# Mutating a nanobody against a DUF3168 domain-containing protein

The surface this nanobody covers is a loop and neighbouring strands of a DUF3168 domain-containing protein from Burkholderiales. It mixes hydrophobic side chains, charged groups and backbone available for hydrogen bonding.

Target sequence: MSMESDLSTLLKTVCPRTFPDVADIGTAPPFIAWQLLGGESLRALDNTALDKRNSYVQVSVYSLTRAESLAKIRAAEEAMCASHAFTCTPMGEPLATYEPDTKLYGAIQRFSIWAAR

Starting nanobody: QVQLQESGGGLVQAGGSLRLSCAKSGRGSDLKQMGWFRQAPGKEREFVAAIRIRTGKTNYADSVKGRFTILRDKGMNTAYLQMNSLEPEDTAVYYCAAIEYDRENNRYERFWGQGTQVTVSS

Computed backbone of the complex, before any changes:
């Protein structure tokens, strides 16, 4: 299975409404969106592929309350860091946001993931 | 911290031979590949040879095939570059490189040595 598939499956255990990139317009909170942000590119000395790839991933949780958004991003961090499907390291603590137009509280965090290619 | 130490460089006449050594020391990790690059004055660093530690599979730059042989010493974390039929064009600083797999963090890393001078006189 791909890192993307494993990540999606795992995040859905935290929040069933989990989407790559963006959630559909009108999606009921809480929901999670996750996004690939590139990663460290490393190849073998003879420029052949290694059997693992690094990805930087942003996870965003949106909810009707600050407490729920923080609880869910923290649960996501714990689930990702405990996973045996890949190796995840947080790249900082969650960033709290608020969306006035939707009245949603956001929690955003970035991770470095090493997984099978 | 992983360290790579090259040795065996020096001055040799054209047609001669040298053997370079590269010893890895430091933090215990899963060494996957060792290899050699070289850089002549005013030129870009170029690939010379690499060996996969577990399988012994080798790869060489076209310019050195048939003249250079990369070898590994099982259990000593050491690679060797046997350089035969040396030419003045082989004059360069030779750098050891390694690819390690960090099992704790499930990631690859690349390391470089400080280099050893090889000078081939005509």
């Amino acid at each position: 299975m791909s890192m993307e598939s494993d990540l999606s499956t795992l995040l859905k255990t935290v929040c069933p409404r989990t989407f790559p990139d963006v959630a559909d317009i009108g999606t009921a909170p809480p929901f999670i969106a996750w996004q690939l942000l590139g990663g460290e590119s490393l190849r073998a000395l003879d420029n052949t592929a290694l059997d693992k790839r690094n990805s930087y991933v942003q996870v965003s949780v949106y909810s009707l309350t600050r407490a729920e958004s923080l609880a869910k991003i923290r649960a996501a961090e714990e689930a990702m860091c405990a996973s045996h499907a890949f190796t995840c390291t947080p790249m900082g603590e969650p960033l709290a946001t608020y969306e006035p137009d939707t009245k949603l509280y956001g929690a955003i965090q970035r991770f470095s993931i090493w997984a099978a290619r | 911290q992983v360290q790579l130490q090259e040795s065996g460089g020096g001055l040799v006449q054209a047609g001669g031979s040298l053997r370079l050594s590269c010893a890895k020391s430091g933090r215990g990790s899963d060494l996957k590949q060792m290899g050699w690059f070289r850089q002549a004055p005013g030129k870009e660093r170029e690939f010379v040879a690499a060996i996969r530690i577990r399988t012994g599979k080798t790869n060489y730059a076209d310019s050195v095939k048939g003249r250079f042989t990369i070898l590994r010493d099982k259990g000593m974390n050491t690679a060797y570059l046997q350089m035969n039929s040396l030419e003045p064009e082989d004059t360069a600083v030779y750098y050891c490189a390694a690819i390690e797999y960090d099992r704790e963090n499930n990631r690859y890393e690349r390391f470089w040595g400080q280099g050893t001078q090889v000078t081939v006189s005509s």

Residues are numbered sequentially along each chain, without an antibody numbering scheme. All structures and binding effects here are model predictions, not experimental findings.

At the start, the target's Leu45 lies among the binder's Gln33, Phe37, Phe47, Ala97, Ile99 and Arg110. The binder's third complementarity-determining region (CDR3) also reaches the target's Lys52, Thr87 and Trp114. Each variant mutates the parent, meaning the best binder so far, and is compared with it.

## Tyrosine 108 to asparagine, arginine 110 to methionine

Judged against the parent, these CDR3 mutations confer diminished predicted binding. The binder's Tyr108 lies against the target's Leu50, Lys52 and Trp114, while its Arg110 hydrogen-bonds to the backbone of the target's Arg43 and Ala44. The variant cannot be placed reliably, and either loss could be responsible. The parent stays.

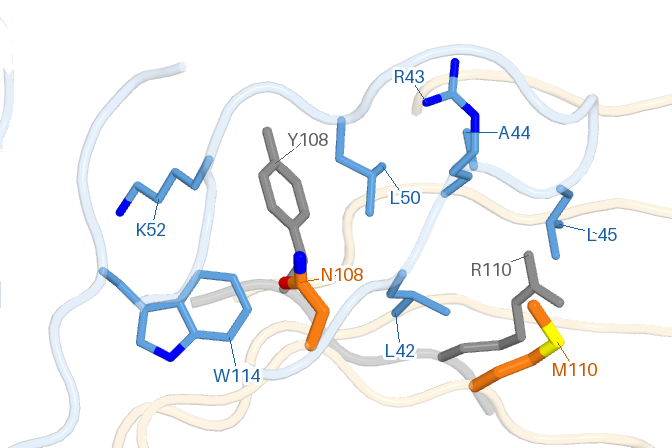
Tyrosine 108 to asparagine and arginine 110 to methionine near target Arg43, Leu50 and Trp114, with old side chains gray, new ones orange and target residues blue. In every panel, a dashed line is a polar contact in that particular model; only those that persist from model to model count as bonds in the text.

## Lysine 32 to valine, arginine 110 to phenylalanine

Given these mutations, the model expects improved binding. In CDR1, Lys32 has no consistent contact, whereas valine grazes the target's Leu50. Phenylalanine gives up arginine's backbone hydrogen bonds but stays against the target's Leu45. Elsewhere, the binder's Gln33 and Arg52 gain hydrogen bonds, while its Tyr108 loses one. Nonpolar side chains may suit these leucines, though neither mutation can be credited alone. Both are carried forward.

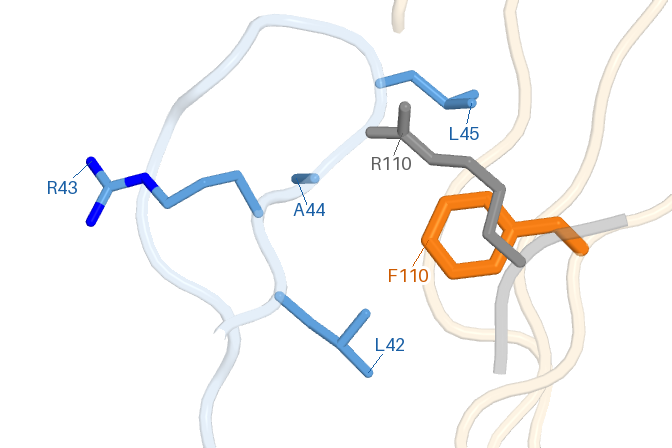
Arginine 110 to phenylalanine beside target Leu42, Arg43, Ala44 and Leu45.

## Glycine 35 to leucine

For this CDR1 variant, predicted binding strength shrinks sharply. The binder's Gly35 just brushes the target's Leu45, and with leucine no dependable complex emerges. Glycine has no side chain, so it probably leaves room that the target needs. It is retained.

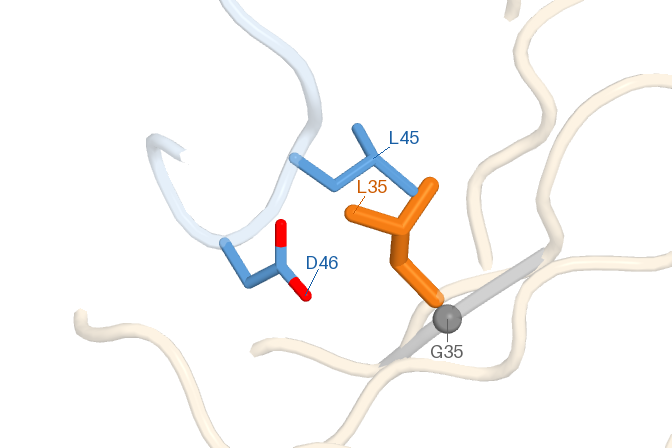
Glycine 35 to leucine, overlaid on the parent's pose, near target Leu45 and Asp46.

## Valine 32 to isoleucine, phenylalanine 110 to tyrosine

Modelling this pair suggests essentially unchanged binding. Isoleucine, like valine, only skims the target's Leu50. Tyrosine trades contact with the target's Leu45 for contact with Leu42 and a hydrogen bond to the Arg43 backbone. The gain and loss may cancel, and the parent stays.

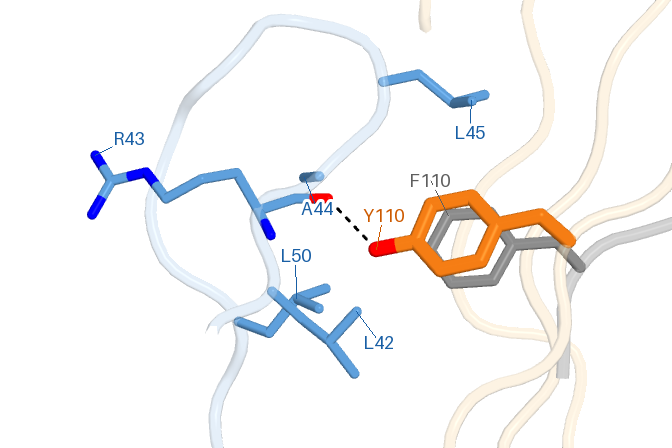
Phenylalanine 110 to tyrosine near target Leu42, Arg43 and Leu45.

## Glutamine 33 to leucine, tyrosine 108 to asparagine

In this variant, predicted recognition of the target is far poorer. The parent's Gln33 hydrogen-bonds to the target's Asp46 and Leu45 backbone, which a leucine side chain cannot do. Its Tyr108 spans the target's Leu42, Leu50, Lys52 and Trp114, probably too much surface for asparagine to cover. The binding position becomes uncertain, and neither mutation is kept.

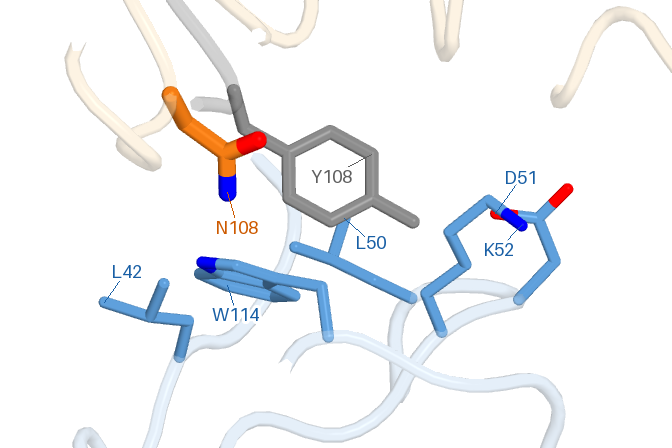
Tyrosine 108 to asparagine amid target Leu42, Leu50, Lys52 and Trp114.

## Glutamine 33 to valine, arginine 52 to methionine

Carrying these mutations, the modelled complex appears much less stable than the parent's. Besides Gln33's hydrogen bonds, the binder loses those from Arg52, in CDR2, to the target's Thr48 and Ala49 backbone. Nonpolar replacements plausibly leave this loop without partners, and the model finds no convincing arrangement. The parent stays.

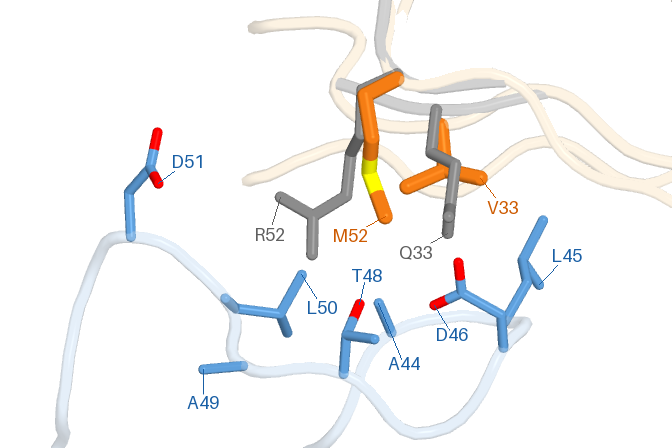
Glutamine 33 to valine and arginine 52 to methionine, overlaid on the parent's pose, near target Leu45, Asp46, Thr48 and Ala49.

## Arginine 52 to aspartate

Against the parent, this mutation confers weaker predicted binding. The binder's arginine reaches the target's Thr48 and Ala49, whereas aspartate makes no lasting contact. The position seems to need a long hydrogen-bond donor, so arginine remains.

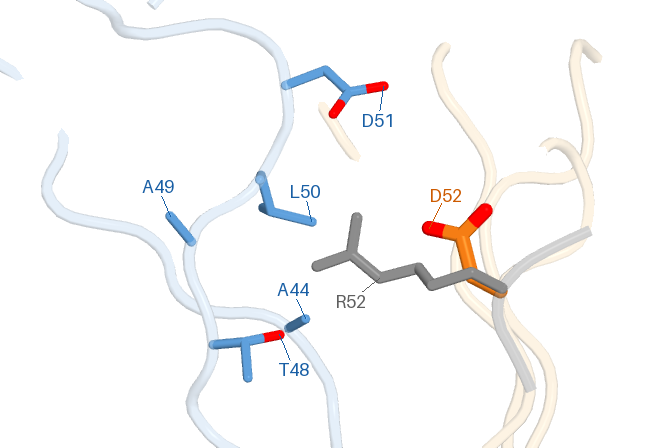
Arginine 52 to aspartate near target Thr48 and Ala49.

## Tyrosine 101 to asparagine, asparagine 106 to arginine

With these CDR3 mutations, expected binding is about the same. The binder's residue 101 switches from resting against the target's Lys52 to hydrogen-bonding with it. Residue 106 keeps touching the target's Thr87 but loses its backbone hydrogen bond to Trp114, which the binder's Arg107 now contacts. These exchanges may balance, and the parent stays.

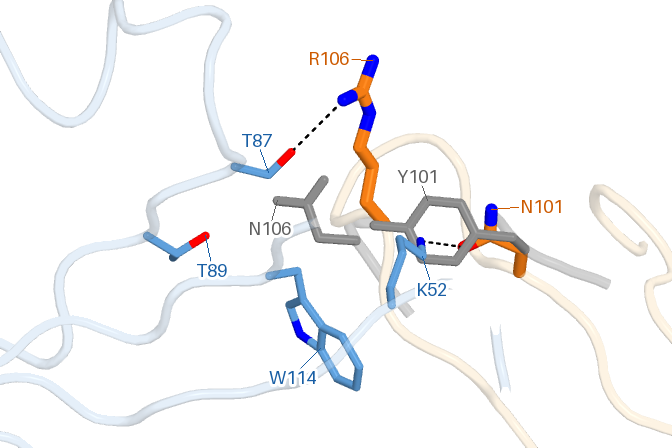
Tyrosine 101 to asparagine and asparagine 106 to arginine near target Lys52, Thr87 and Trp114.

## Isoleucine 99 to phenylalanine, asparagine 106 to alanine

For this CDR3 variant, computed binding strength falls steeply. The binder's Ile99 fits against the target's Ala44 and Leu45, where a rigid ring may be too bulky, and alanine offers the target's Thr87 less surface. With no trustworthy placement, the two effects cannot be separated. Neither mutation is kept.

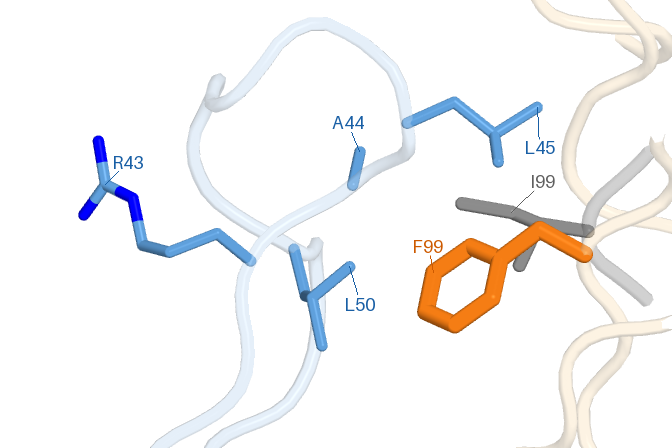
Isoleucine 99 to phenylalanine beside target Ala44 and Leu45.

## Alanine 97 to arginine, tyrosine 101 to leucine

Modelling these CDR3 mutations suggests better binding. Each keeps its partner: the target's Leu45 for residue 97, and Lys52 for residue 101. The binder's Asn106 gains hydrogen bonds to the target's Lys52 and Thr87 while losing its backbone bond to Trp114. That rearrangement may help, but the contacts do not reveal which mutation matters. Both enter the parent.

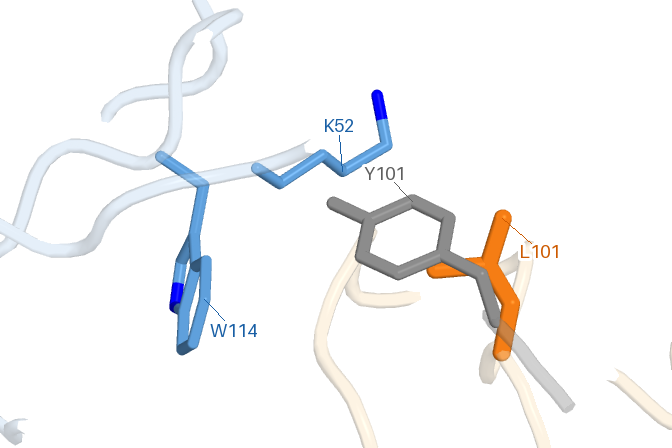
Tyrosine 101 to leucine near target Lys52 and Trp114.

## Asparagine 105 to threonine

In this CDR3 variant, predicted recognition is intact. The binder's asparagine only brushes the target's Thr87 and Trp114, and threonine brushes just Thr87. So peripheral a position probably contributes little, and the parent stays.

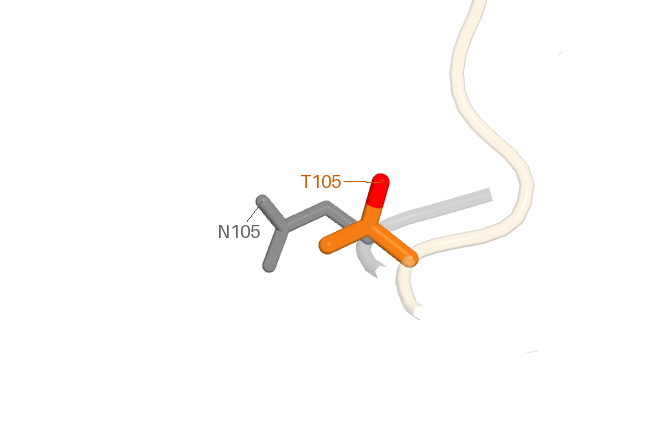
Asparagine 105 to threonine, with no target residue near enough to draw.

## Arginine 97 to alanine, tyrosine 108 to asparagine

With this pair, the modelled complex appears far less stable and has no well-defined geometry. The binder loses both Arg97 beside the target's Leu45 and the broadly contacting ring of Tyr108. Earlier parents dock with Ala97, while every Asn108 variant loses its placement. This points to the tyrosine, although that mutation is never tested alone. The parent stays.

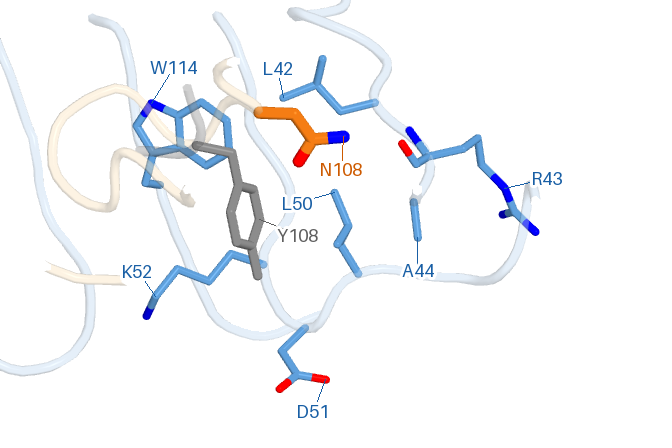
Tyrosine 108 to asparagine, overlaid on the parent's pose, near target Leu42, Leu50, Lys52 and Trp114.

## Asparagine 106 to glutamine

Judged against the parent, this mutation confers no appreciable change in predicted binding. The longer amide still hydrogen-bonds to the target's Lys52 and touches Thr87, though the hydrogen bond to Thr87 goes. The amides seem interchangeable in this parent, and asparagine stays.

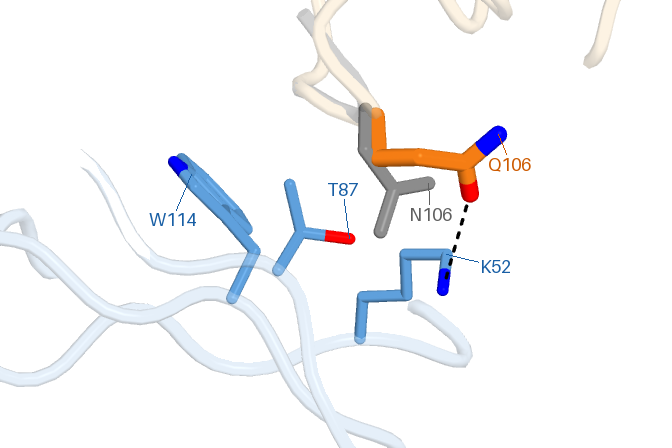
Asparagine 106 to glutamine near target Lys52, Thr87 and Trp114.

## Leucine 101 to tryptophan

Given this mutation, the model expects improved binding. Leucine touches only the target's Lys52, while tryptophan also reaches Trp114, and the broader ring contact probably explains the gain. The binder's Asn106 exchanges its hydrogen bonds to the target's Lys52 and Thr87 for the backbone bond to Trp114. Tryptophan is carried forward.

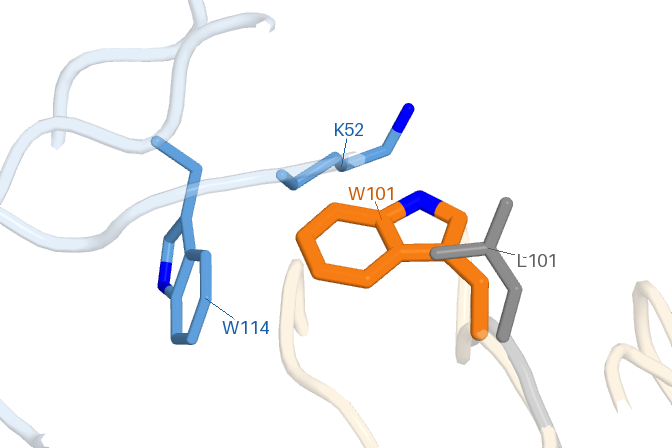
Leucine 101 to tryptophan beside target Lys52 and Trp114.

## Asparagine 106 to valine

For this variant, predicted binding strength grows. Valine keeps the contact with the target's Thr87 and the backbone hydrogen bond to Trp114, and adds nonpolar contact with that tryptophan. A compact, branched side chain appears to suit this strand surface. Valine joins the parent.

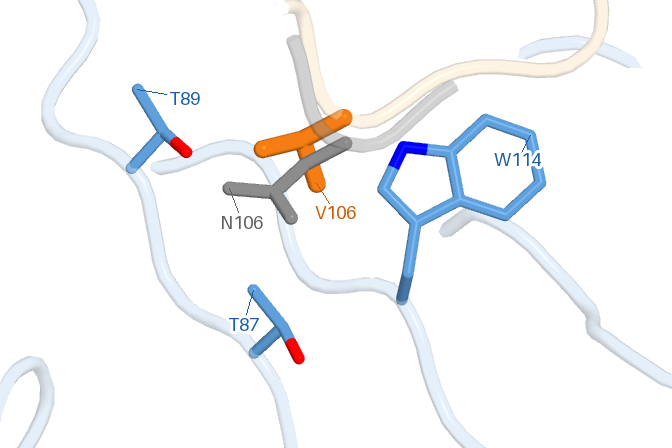
Asparagine 106 to valine near target Thr87, Thr89 and Trp114.

## Phenylalanine 110 to isoleucine

Modelling this mutation suggests poorer binding. In this parent, the binder's ring rests against the target's Leu42 and Leu45, whereas isoleucine only grazes Leu42. Hydrophobicity without reach is apparently insufficient, so phenylalanine stays.

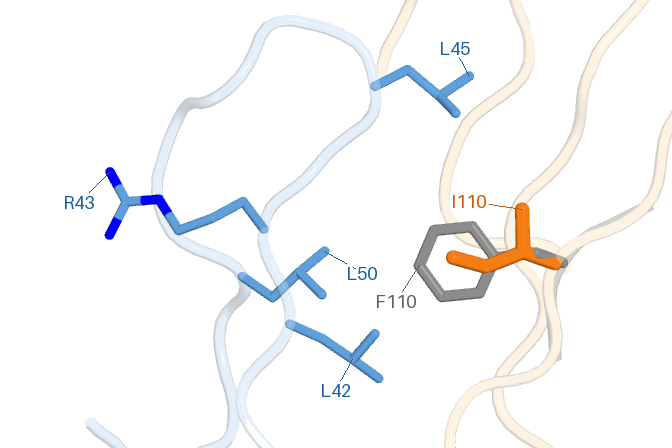
Phenylalanine 110 to isoleucine near target Leu42 and Leu45.

## Glycine 35 to threonine, asparagine 59 to tyrosine

In this variant, predicted recognition is much poorer, and the binder's position is unresolved. Threonine may crowd the target's Leu45, as leucine seemed to. In CDR2, tyrosine replaces an asparagine that touches and hydrogen-bonds to the target's Asp46. Either could be harmful, and neither is kept.

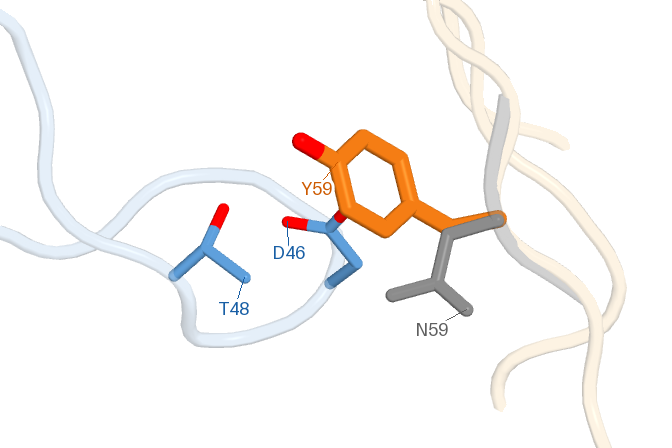
Asparagine 59 to tyrosine, overlaid on the parent's pose, near target Asp46 and Thr48.

## Valine 106 to glutamine

Carrying this mutation, the modelled complex appears far less stable. Glutamine keeps the backbone hydrogen bond to the target's Trp114 and adds a bond to Thr87, but loses valine's nonpolar contact with Trp114. Glutamine earlier matched asparagine, so the comparison with valine, now alongside the binder's Trp101, may be what exposes its shortfall. Valine stays.

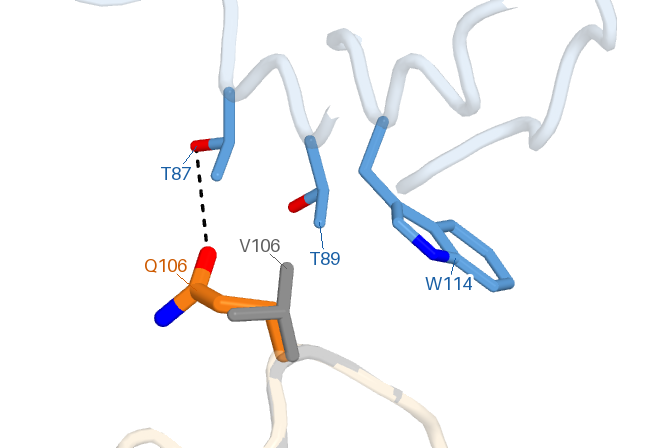
Valine 106 to glutamine near target Thr87, Thr89 and Trp114.

## Tyrosine 108 to tryptophan

Against the parent, this mutation confers greatly diminished predicted binding. Tryptophan touches the same target residues and still hydrogen-bonds to the Lys52 backbone, but loses the bond to the Asp51 backbone. The binder's Gln33 meanwhile gains a bond to the target's Asp46. The larger ring may fit poorly, though these contacts hardly explain so large a drop. Tyrosine stays.

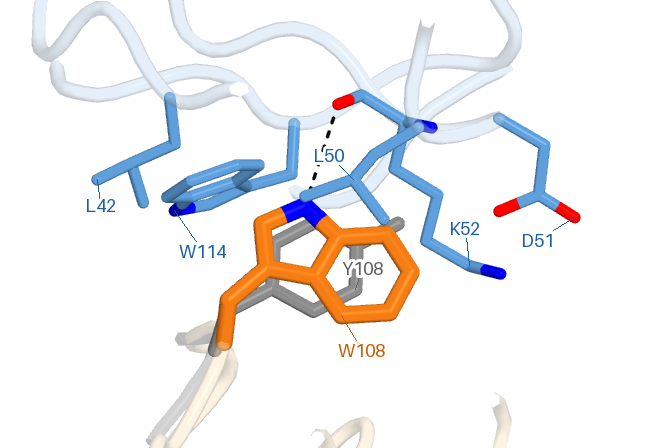
Tyrosine 108 to tryptophan amid target Leu42, Leu50, Asp51, Lys52 and Trp114.

## The resulting design

The best design carries Val32, Arg97, Trp101, Val106 and Phe110. It is predicted to bind far better than the starting nanobody, with a confidently modelled interface.

Final sequence: QVQLQESGGGLVQAGGSLRLSCAKSGRGSDLVQMGWFRQAPGKEREFVAAIRIRTGKTNYADSVKGRFTILRDKGMNTAYLQMNSLEPEDTAVYYCRAIEWDRENVRYEFFWGQGTQVTVSS

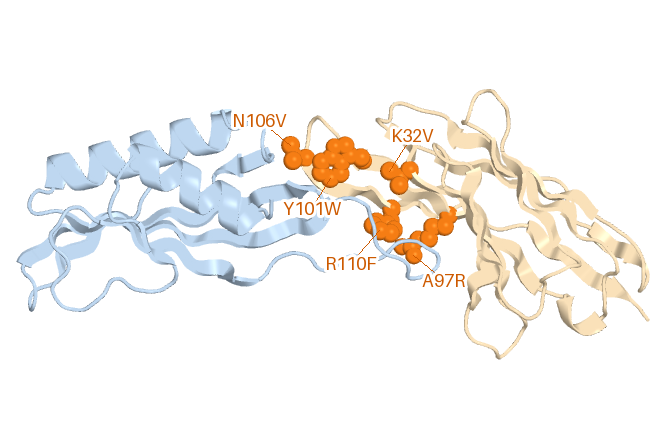
The final complex, with the target pale blue, the binder pale orange and side chains that differ from the start as orange spheres.

## What this target wants from a binder

The predictions favor enclosing the target's Leu45 with the binder's Phe37, Phe47, Arg97, Ile99 and an aromatic residue at 110, while Gly35 leaves room. Along the same target loop, they favor hydrogen-bonding side chains at binder positions 33, 52 and 59, with the clearest evidence for Arg52.

Around the target's Lys52, Thr87 and Trp114, they favor nonpolar contact from the binder's Trp101 and Val106. The binder's Tyr108 links the two regions through both ring contacts and hydrogen bonds to the target's backbone.

They argue against adding bulk at binder position 35, putting aspartate at 52 or isoleucine at 110, exchanging Val106 for an amide, and replacing Tyr108, even with a larger ring. Nonpolar residues at 33 and phenylalanine at 99 also look risky, though they appear only alongside other mutations.